Nanobody variants against a bacterial KTSC domain-containing protein

The target was a KTSC domain-containing protein from bacteria: MIKRKQIESSILNSIGYDSESEILEIELKKPKQVRQYYNFSKDTWKEFEDTDSKGLYFLKYIKDQYDELRFAKR

The starting nanobody, numbered sequentially along the chain, was: EVQLVESGGGLVQPGGSLRLSCAASGFTISEGIMSWVRQAPGKGLEWIGRIFPRGTKKYNPSLESLVTISRDNSKNTLYLQMNSLRAEDTATYYCARLSPVLVLSPLEGLAYWGQGTTVTVSS

Folding the sequences together gives this model.
């Protein structure tokens, strides 16, 4: 189970990361959906976590860039 | 139309190895999340694993040391390599394509299935 923290973003509700499995988990606001991204490196997570706009970072560097699963709900 | 056709099943001795094939048509196999599932006689479905479009592989932890999933995109074909086979590995083996959005479990959301290929492990 990946623990997520809520964030301030127009498109993302919460983000979480598990460094052992290298899984990024993101909760989207629209559509209301949880996505897991695989082979997401710890270095990239640190960059994502430190960025000023998580939403823009997601759209530019994460969306459609990784193998992923999409879940209709958590 | 989407079709999946498994092959390569048969009789194999305990300790043996076998490679199953799943030929896909109606879609490009590397664009989908492809899974292997098996059903032993009189038992429920057991998820074996999946391969993602960019090559990530995930396995049922109980089977991970015994199986390898691969694909050959030029042949539009998915493979399941099985090693050190035991009598309990006797089953019908299916390939399936995962729906774009899941509700819960690895077995839920498998939208397109093949007819299966039967593997019998026996002396």
């Amino acid at each position: 189970m990946i623990k997520r923290k809520q964030i301030e973003s127009s498109i993302l509700n919460s983000i979480g990361y598990d460094s052992e499995s290298e899984i990024l988990e993101i909760e989207l606001k629209k559509p209301k959906q949880v996505r897991q991204y695989y082979n997401f490196s710890k270095d990239t997570w640190k960059e994502f976590e430190d960025t000023d706009s998580k939403g823009l970072y997601f759209l530019k560097y994460i969306k459609d860039q990784y193998d992923e699963l999409r879940f209709a709900k958590r | 139309e989407v079709q999946l056709v498994e092959s390569g099943g048969g009789l194999v001795q305990p300790g043996g190895s076998l490679r199953l094939s799943c030929a896909a048509s109606g879609f490009t196999i590397s664009e989908g999340i492809m899974s292997w599932v098996r059903q032993a006689p009189g038992k429920g479905l057991e998820w074996i694993g999946r391969i993602f479009p960019r090559g990530t592989k995930k396995y049922n932890p109980s089977l991970e040391s015994l199986v390898t999933i691969s694909r050959d995109n030029s042949k539009n074909t998915l493979y399941l390599q099985m090693n050190s086979l035991r009598a309990e590995d006797t089953a019908t083996y299916y390939c399936a394509r995962l729906s774009p959005v899941l509700v819960l479990s690895p077995l839920e959301g498998l939208a397109y299935w093949g007819q299966g290929t039967t593997v019998t492990v026996s002396s």

All structures and effects on binding described here came from computational prediction, not from laboratory measurement.

Due to F52L+R54N, in the binder's CDR2, the predicted interaction was severely undermined. Binder F52 had packed against target Y38, D67, E68 and L69, while binder R54 had lain along the target's Q65–D67 loop, hydrogen bonding to the backbone of target D64. The variant could not be placed reliably, perhaps because the smaller side chains covered too little of this surface.

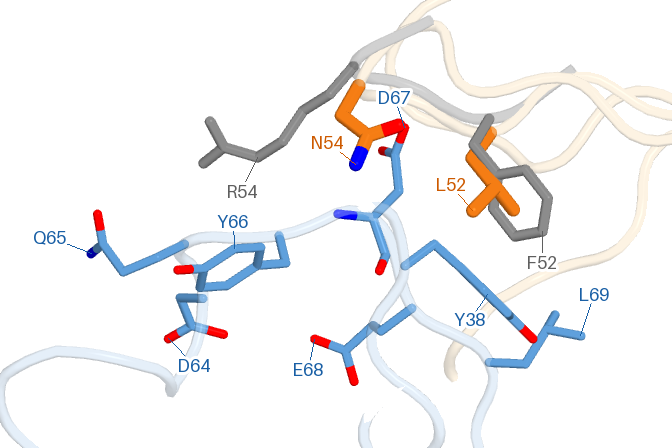
F52L+R54N laid onto the earlier pose, with old side chains gray, new ones orange, and target Y38 and D64–L69 blue. The close-ups each come from a single predicted structure, whose polar contacts are dashed; the description keeps to bonds found in a majority of the models.

The E31G+K58L+L98D variant's affinity was estimated to be close to that of the starting design, which remained the running best. Leucine at binder position 58 rested on target Y38 as lysine had, suggesting that this contact needed no positive charge. Binder G31 and D98 made no lasting contact. Elsewhere, binder T56 reached target Y38 and binder P100 gained a backbone hydrogen bond to target R70, while binder F52 lost target E68.

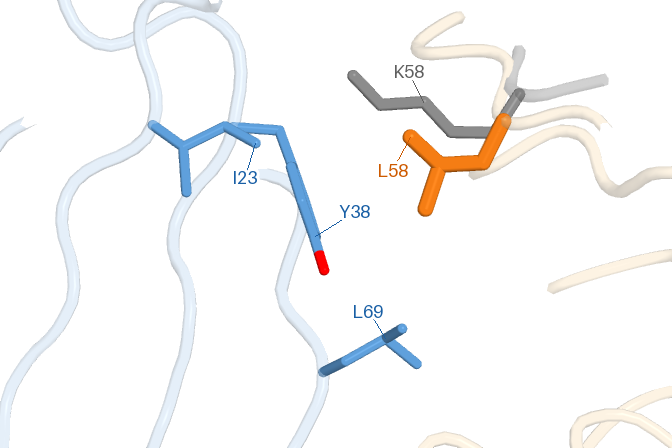
K58L beside target I23, Y38 and L69.

Once S99T+P100G+V101I was introduced into CDR3, binding was expected to increase. Binder I101 kept valine's packing against target R70, F71 and A72 and also reached Q33, plausibly through its extra carbon. Binder P100 had only grazed target R70, and neither T99 nor G100 held a contact, though they may have altered the loop's shape. All three changes were carried forward.

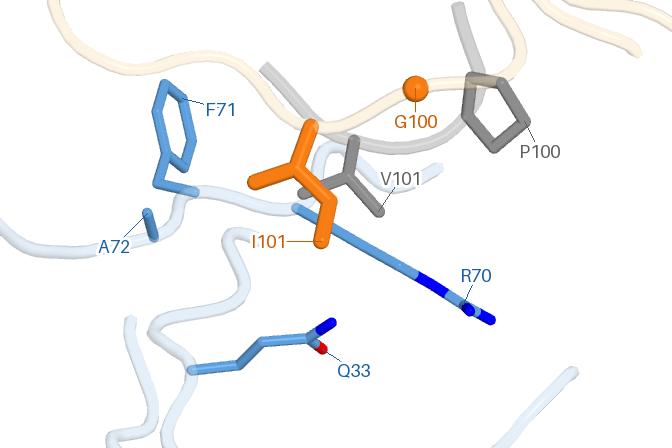
V101I and P100G near target Q33, R70, F71 and A72.

Under R50L+F52N+G55V, modelled affinity moved sharply downward, and no dependable binding arrangement emerged. Binder R50 had rested on target L69, which the F52 ring also covered, and the backbone of binder G55 had hydrogen bonded to target D67. Losing the ring or crowding the glycine position could each have been responsible.

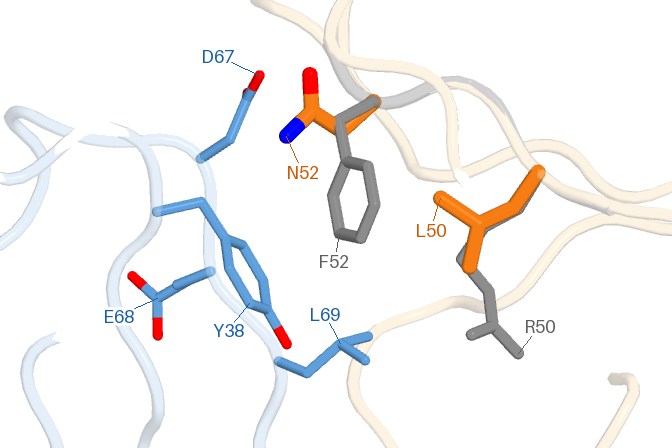
F52N and R50L laid onto the earlier pose, with target Y38 and D67–L69.

Due to I101Y+L102G, the computed interaction was weakened. Binder Y101 touched only target R70, giving up isoleucine's contacts with Q33, F71 and A72. Binder G102 kept the backbone hydrogen bond to target R70 but lost that to A72, along with leucine's packing on L69 and F71. Glycine had no side chain to cover these hydrophobic strand residues, which probably contributed.

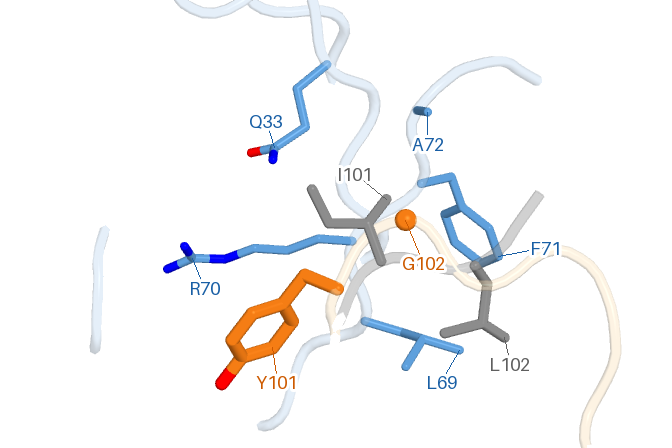
I101Y+L102G with target Q33 and L69–A72.

The F52W+T56S variant's affinity was estimated to be far lower than that of the running best. Binder W52 retained phenylalanine's contacts and added a hydrogen bond to the backbone of target E68, while binder S56 kept threonine's hydrogen bonds to target N39 and D67. Binder K58 lost its packing on target Y38, but the contacts did not readily explain so large a drop.

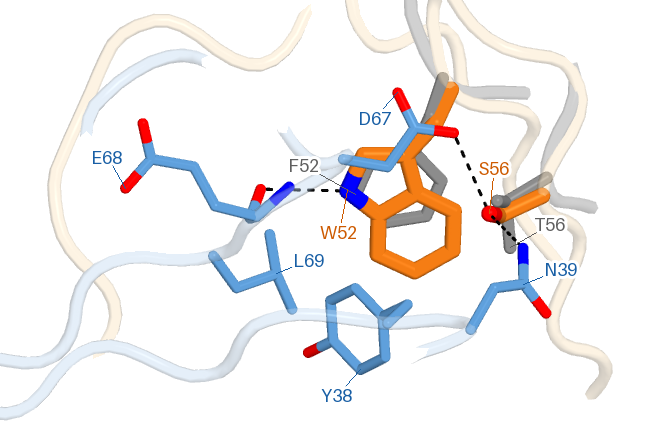
F52W+T56S among target Y38, N39 and D67–L69.

Once T56Y+K58I+E108D was in place, binding was expected to increase relative to the running best. Binder Y56 gave up threonine's side-chain hydrogen bonds and packed against target Y38, N39 and D67, keeping its backbone bond to D67. Binder I58 took over lysine's contact with target Y38, and binder position 108 stayed clear of the target. Broader nonpolar cover around target Y38 may have outweighed the lost bonds. The three changes were kept together.

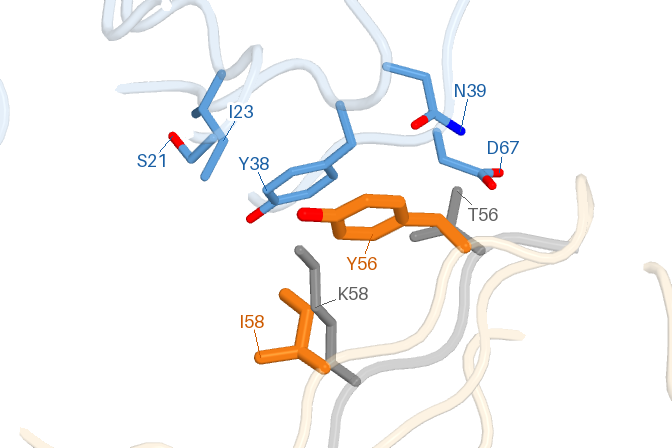
T56Y and K58I with target S21, I23, Y38, N39 and D67.

Under I33E+P53I+I58E, predicted affinity fell steeply, leaving the binder's placement uncertain. Binder I58 had packed on target Y38, while binder I33 had brushed target E68 and L69, and binder P53 had brushed target D67. The new carboxylates may have been poorly suited to an aromatic surface near acidic residues.

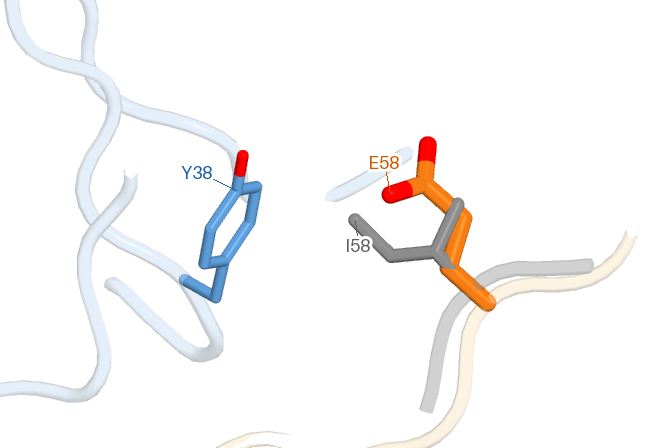
I58E laid onto the earlier pose beside target Y38.

Due to F52W+Y56D+I101L, the modelled interaction was badly undermined, and the new contacts could not be assigned with confidence. Tryptophan again enlarged the ring at binder position 52, and aspartate replaced a ring that had lain against target Y38 and D67, possibly repelling the latter. Any effect of leucine near target R70–A72 could not be separated out.

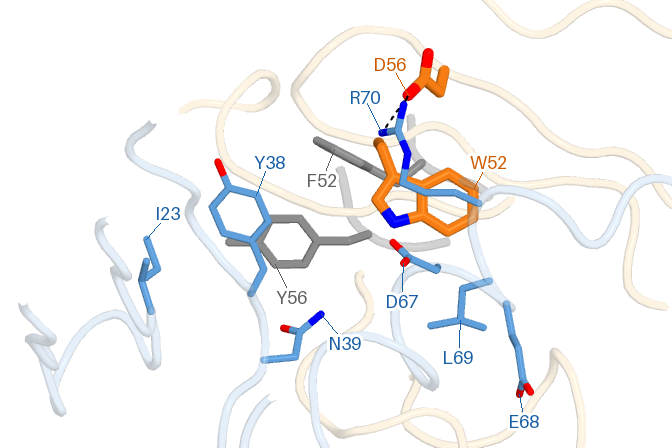
F52W and Y56D with target Y38, N39 and D67–R70.

The I33D+P53V+R54Y variant's affinity was estimated to be far below that of the running best, with no trustworthy bound structure. It removed the arginine that had followed the target's D64–D67 loop and put an acid where binder I33 had bordered target E68. Both changes plausibly worsened the charge match with this acidic stretch.

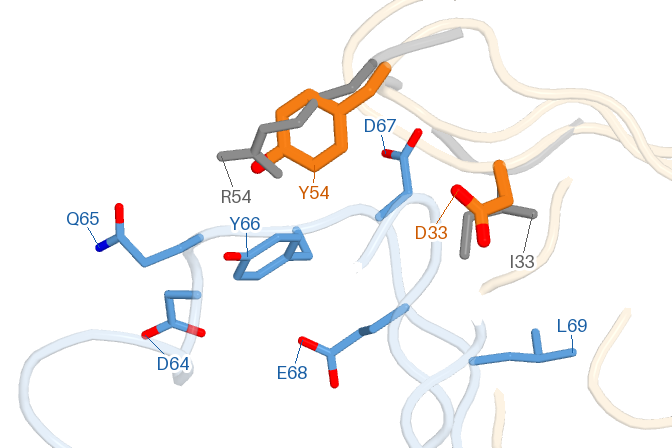
R54Y and I33D laid onto the earlier pose, with target D64–L69.

Once G32Y+L102Q was introduced, binding was expected to decrease. Binder Q102 preserved the backbone hydrogen bonds to target R70 and A72 and the packing on F71, but lost L69. Binder position 32 made no stable contact before or after. A polar amide was probably a poorer partner than leucine for the strand's hydrophobic side chains.

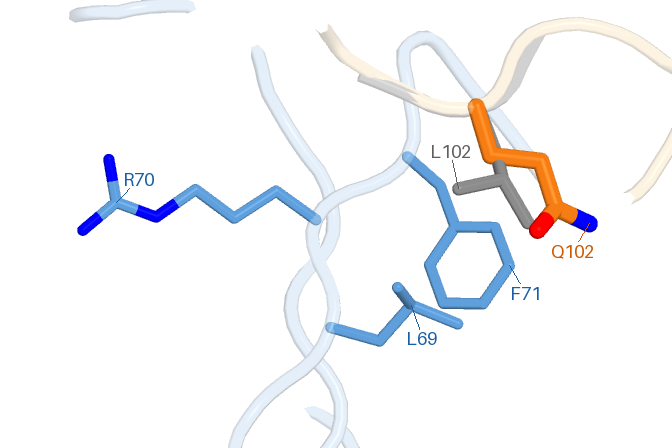
L102Q against target L69, R70 and F71.

Under F52W+P53N+Y56N, computed affinity moved far downward, and the binder had no well-defined position. The rings of binder F52 and Y56 had both lain against target Y38 and D67. Enlarging one, removing the other and replacing a proline that may have stiffened CDR2 could have disrupted that joint fit.

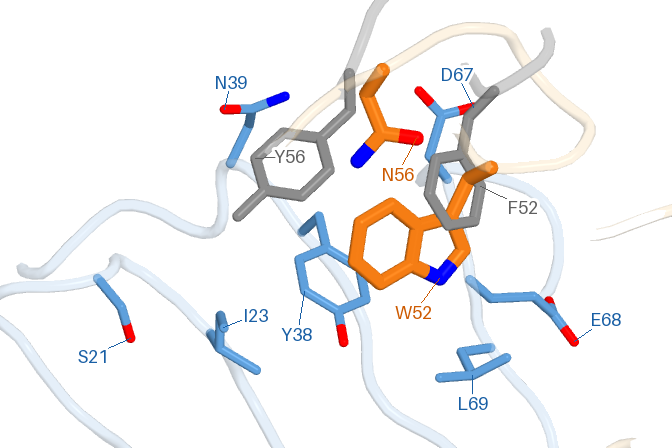
F52W and Y56N with target Y38, N39 and D67–L69.

Due to I33M+F52I, the predicted interaction was greatly weakened, and no reliable complex was obtained. Binder I33 had made only glancing contact, whereas F52 had spanned target Y38 and D67–L69. Both replacements were nonpolar, suggesting that shape mattered here as well as hydrophobicity, with branched isoleucine perhaps unable to stand in for a flat ring.

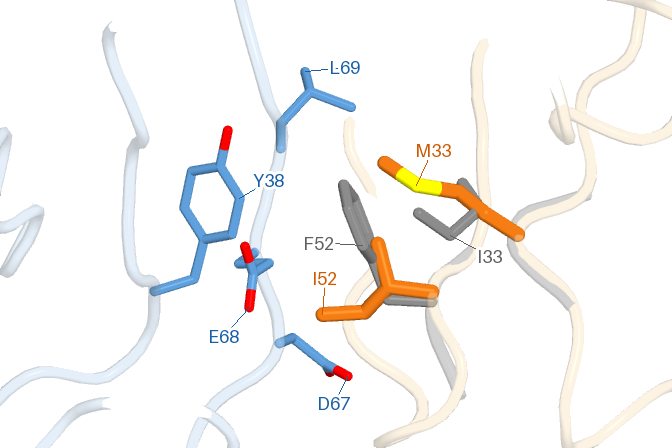
F52I and I33M laid onto the earlier pose, with target Y38 and D67–L69.

The I101Y+L102V variant's affinity was estimated to be lower than that of the running best. Binder Y101 gained a hydrogen bond to target Q33 and still packed on R70 and A72, but lost F71. Binder V102 kept all of leucine's partners. Reduced cover of target F71 may have cost more than the new bond returned.

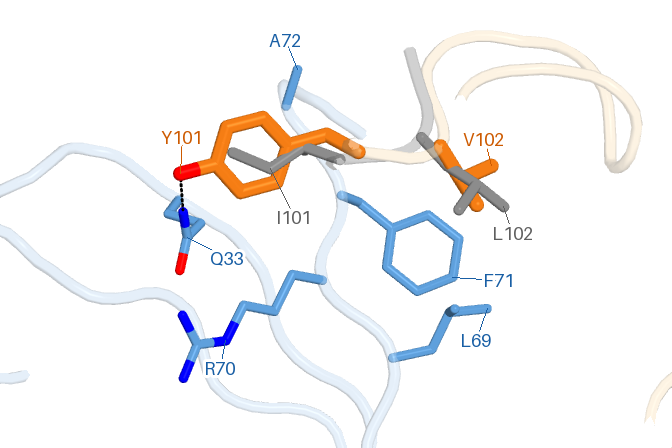
L102V and I101Y with target Q33 and L69–A72.

Once P53K+L102V was in place, binding was expected to decline. Binder K53 formed a backbone hydrogen bond to target D67, which proline had only skimmed, and binder V102 again kept leucine's contacts with target L69–A72. The contacts alone did not explain the decline; a looser CDR2 or valine's shorter reach might have contributed.

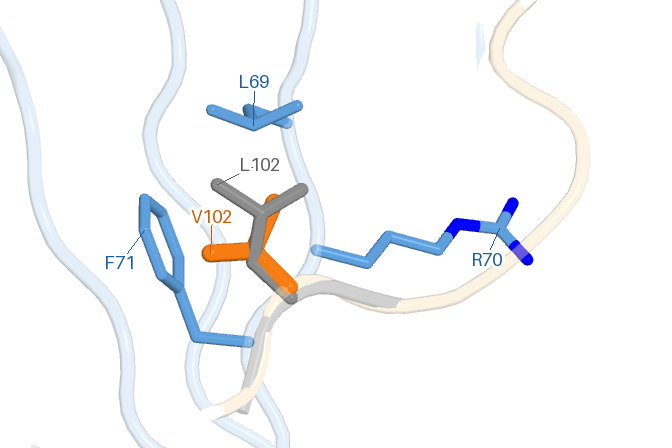
L102V against target L69, R70 and F71.

Under R54V+Y56F, modelled affinity dropped heavily, and the variant could not be positioned with confidence. Phenylalanine kept the ring at binder position 56 and removed only its hydroxyl. Valine lacked the length, charge and side-chain hydrogen bonding that binder R54 had brought to the target's D64–D67 loop, making it the likelier cause, though it was not tried alone.

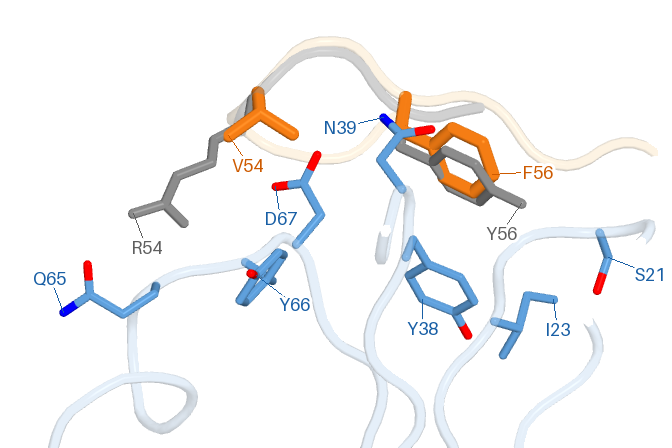
R54V+Y56F laid onto the earlier pose, with target Y38, N39 and Q65–D67.

Due to Y56T+L102I, the interaction was predicted to be undermined. Binder T56 regained hydrogen bonds to target N39 and D67 and still touched Y38, but no longer packed on N39. Binder I102 had the same partners as leucine. The restored bonds apparently did not make up for the missing ring, the differently branched side chain at 102, or both.

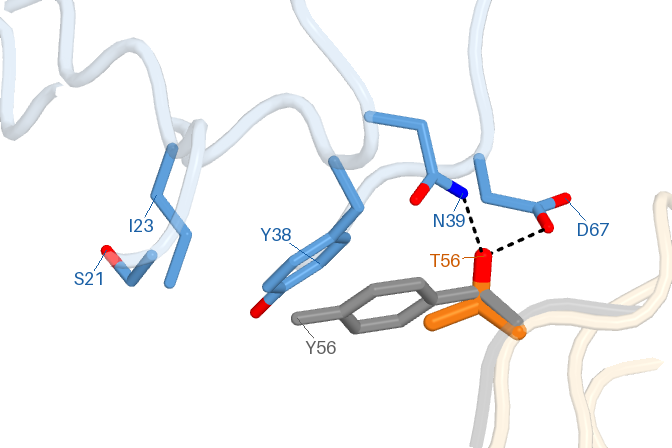
Y56T with target S21, I23, Y38, N39 and D67.

The V103Y+L104D variant's affinity was estimated to be higher than that of the running best. Binder V103 had scarcely reached target A72, whereas the larger Y103 packed against it, extending CDR3's contact just past the strand. Binder position 104 held no contact as either residue, although aspartate may have suited an exposed site. Both changes were carried forward, with their shares unresolved.

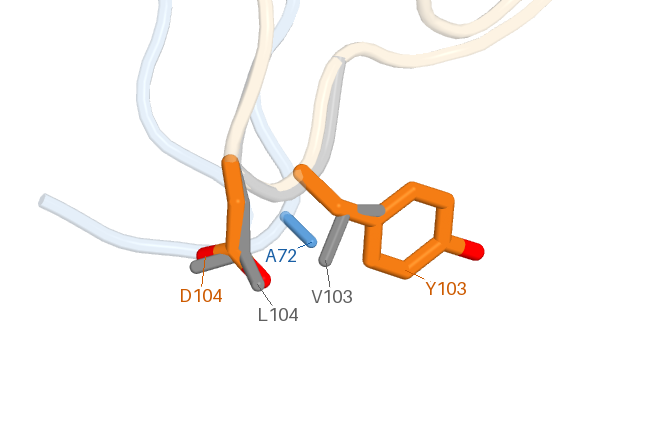
V103Y+L104D near target A72.

Once P53K+Y56T+L102I was introduced, binding was expected to decrease greatly relative to the new running best. Binder K53 again bonded through its backbone to target D67, binder T56 traded the ring for hydrogen bonds to target N39 and D67, and binder I102 kept leucine's partners. The drop exceeded that for Y56T+L102I, hinting at a structural role for the proline, although the two variants had different parents.

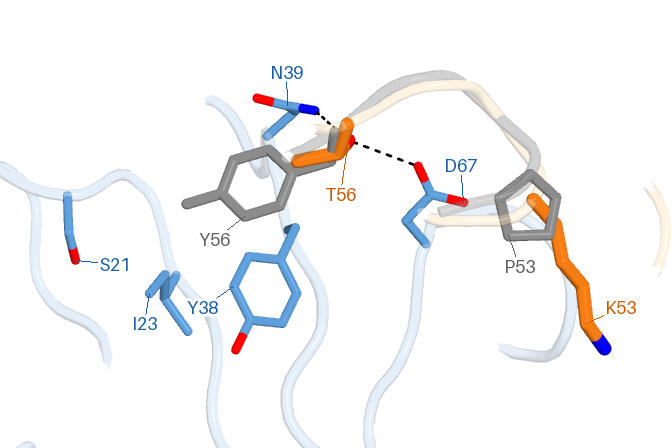
Y56T and P53K with target S21, I23, Y38, N39 and D67.

The best design overall carried T56Y+K58I+S99T+P100G+V101I+V103Y+L104D+E108D. Its interface was modelled with confidence, and it was predicted to bind far better than the starting nanobody. Its sequence was: EVQLVESGGGLVQPGGSLRLSCAASGFTISEGIMSWVRQAPGKGLEWIGRIFPRGYKIYNPSLESLVTISRDNSKNTLYLQMNSLRAEDTATYYCARLTGILYDSPLDGLAYWGQGTTVTVSS

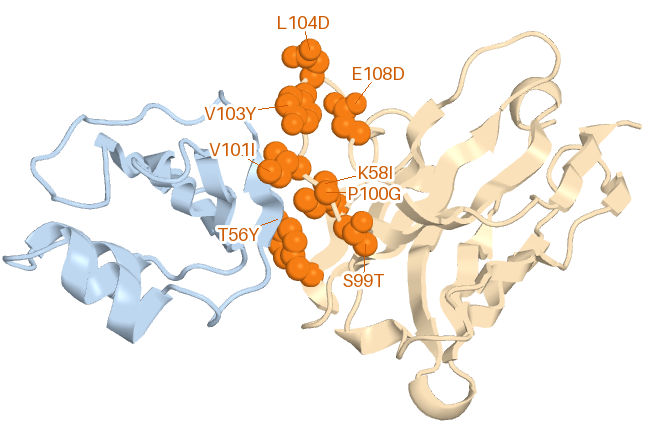
The final complex, with the target pale blue, the binder pale orange, and side chains that differ from the start as orange spheres.

The predictions favored a binder whose CDR2 covered target Y38 and the acidic D64–E68 stretch. That meant phenylalanine at binder position 52, arginine at 54, and backbone hydrogen bonds from R54, G55 and Y56 to target D67, with tyrosine at 56 and nonpolar isoleucine at 58 together covering target Y38. In CDR3 they favored isoleucine at 101 and leucine at 102 over the target's L69–A72 segment, with the backbone of 102 bonded to target R70 and A72, and tyrosine at 103, accompanied by D104, against target A72.

They disfavored every variant that replaced binder F52 or R54, even with another aromatic residue, and every one that shortened, rebranched or added polarity to L102. Variants that replaced binder I33 or P53, put tyrosine at 101, or placed acids at 33, 56 or 58 also fared worse. Because changes always came in groups, these preferences were inferred from patterns across variants, and none was established for a single position alone.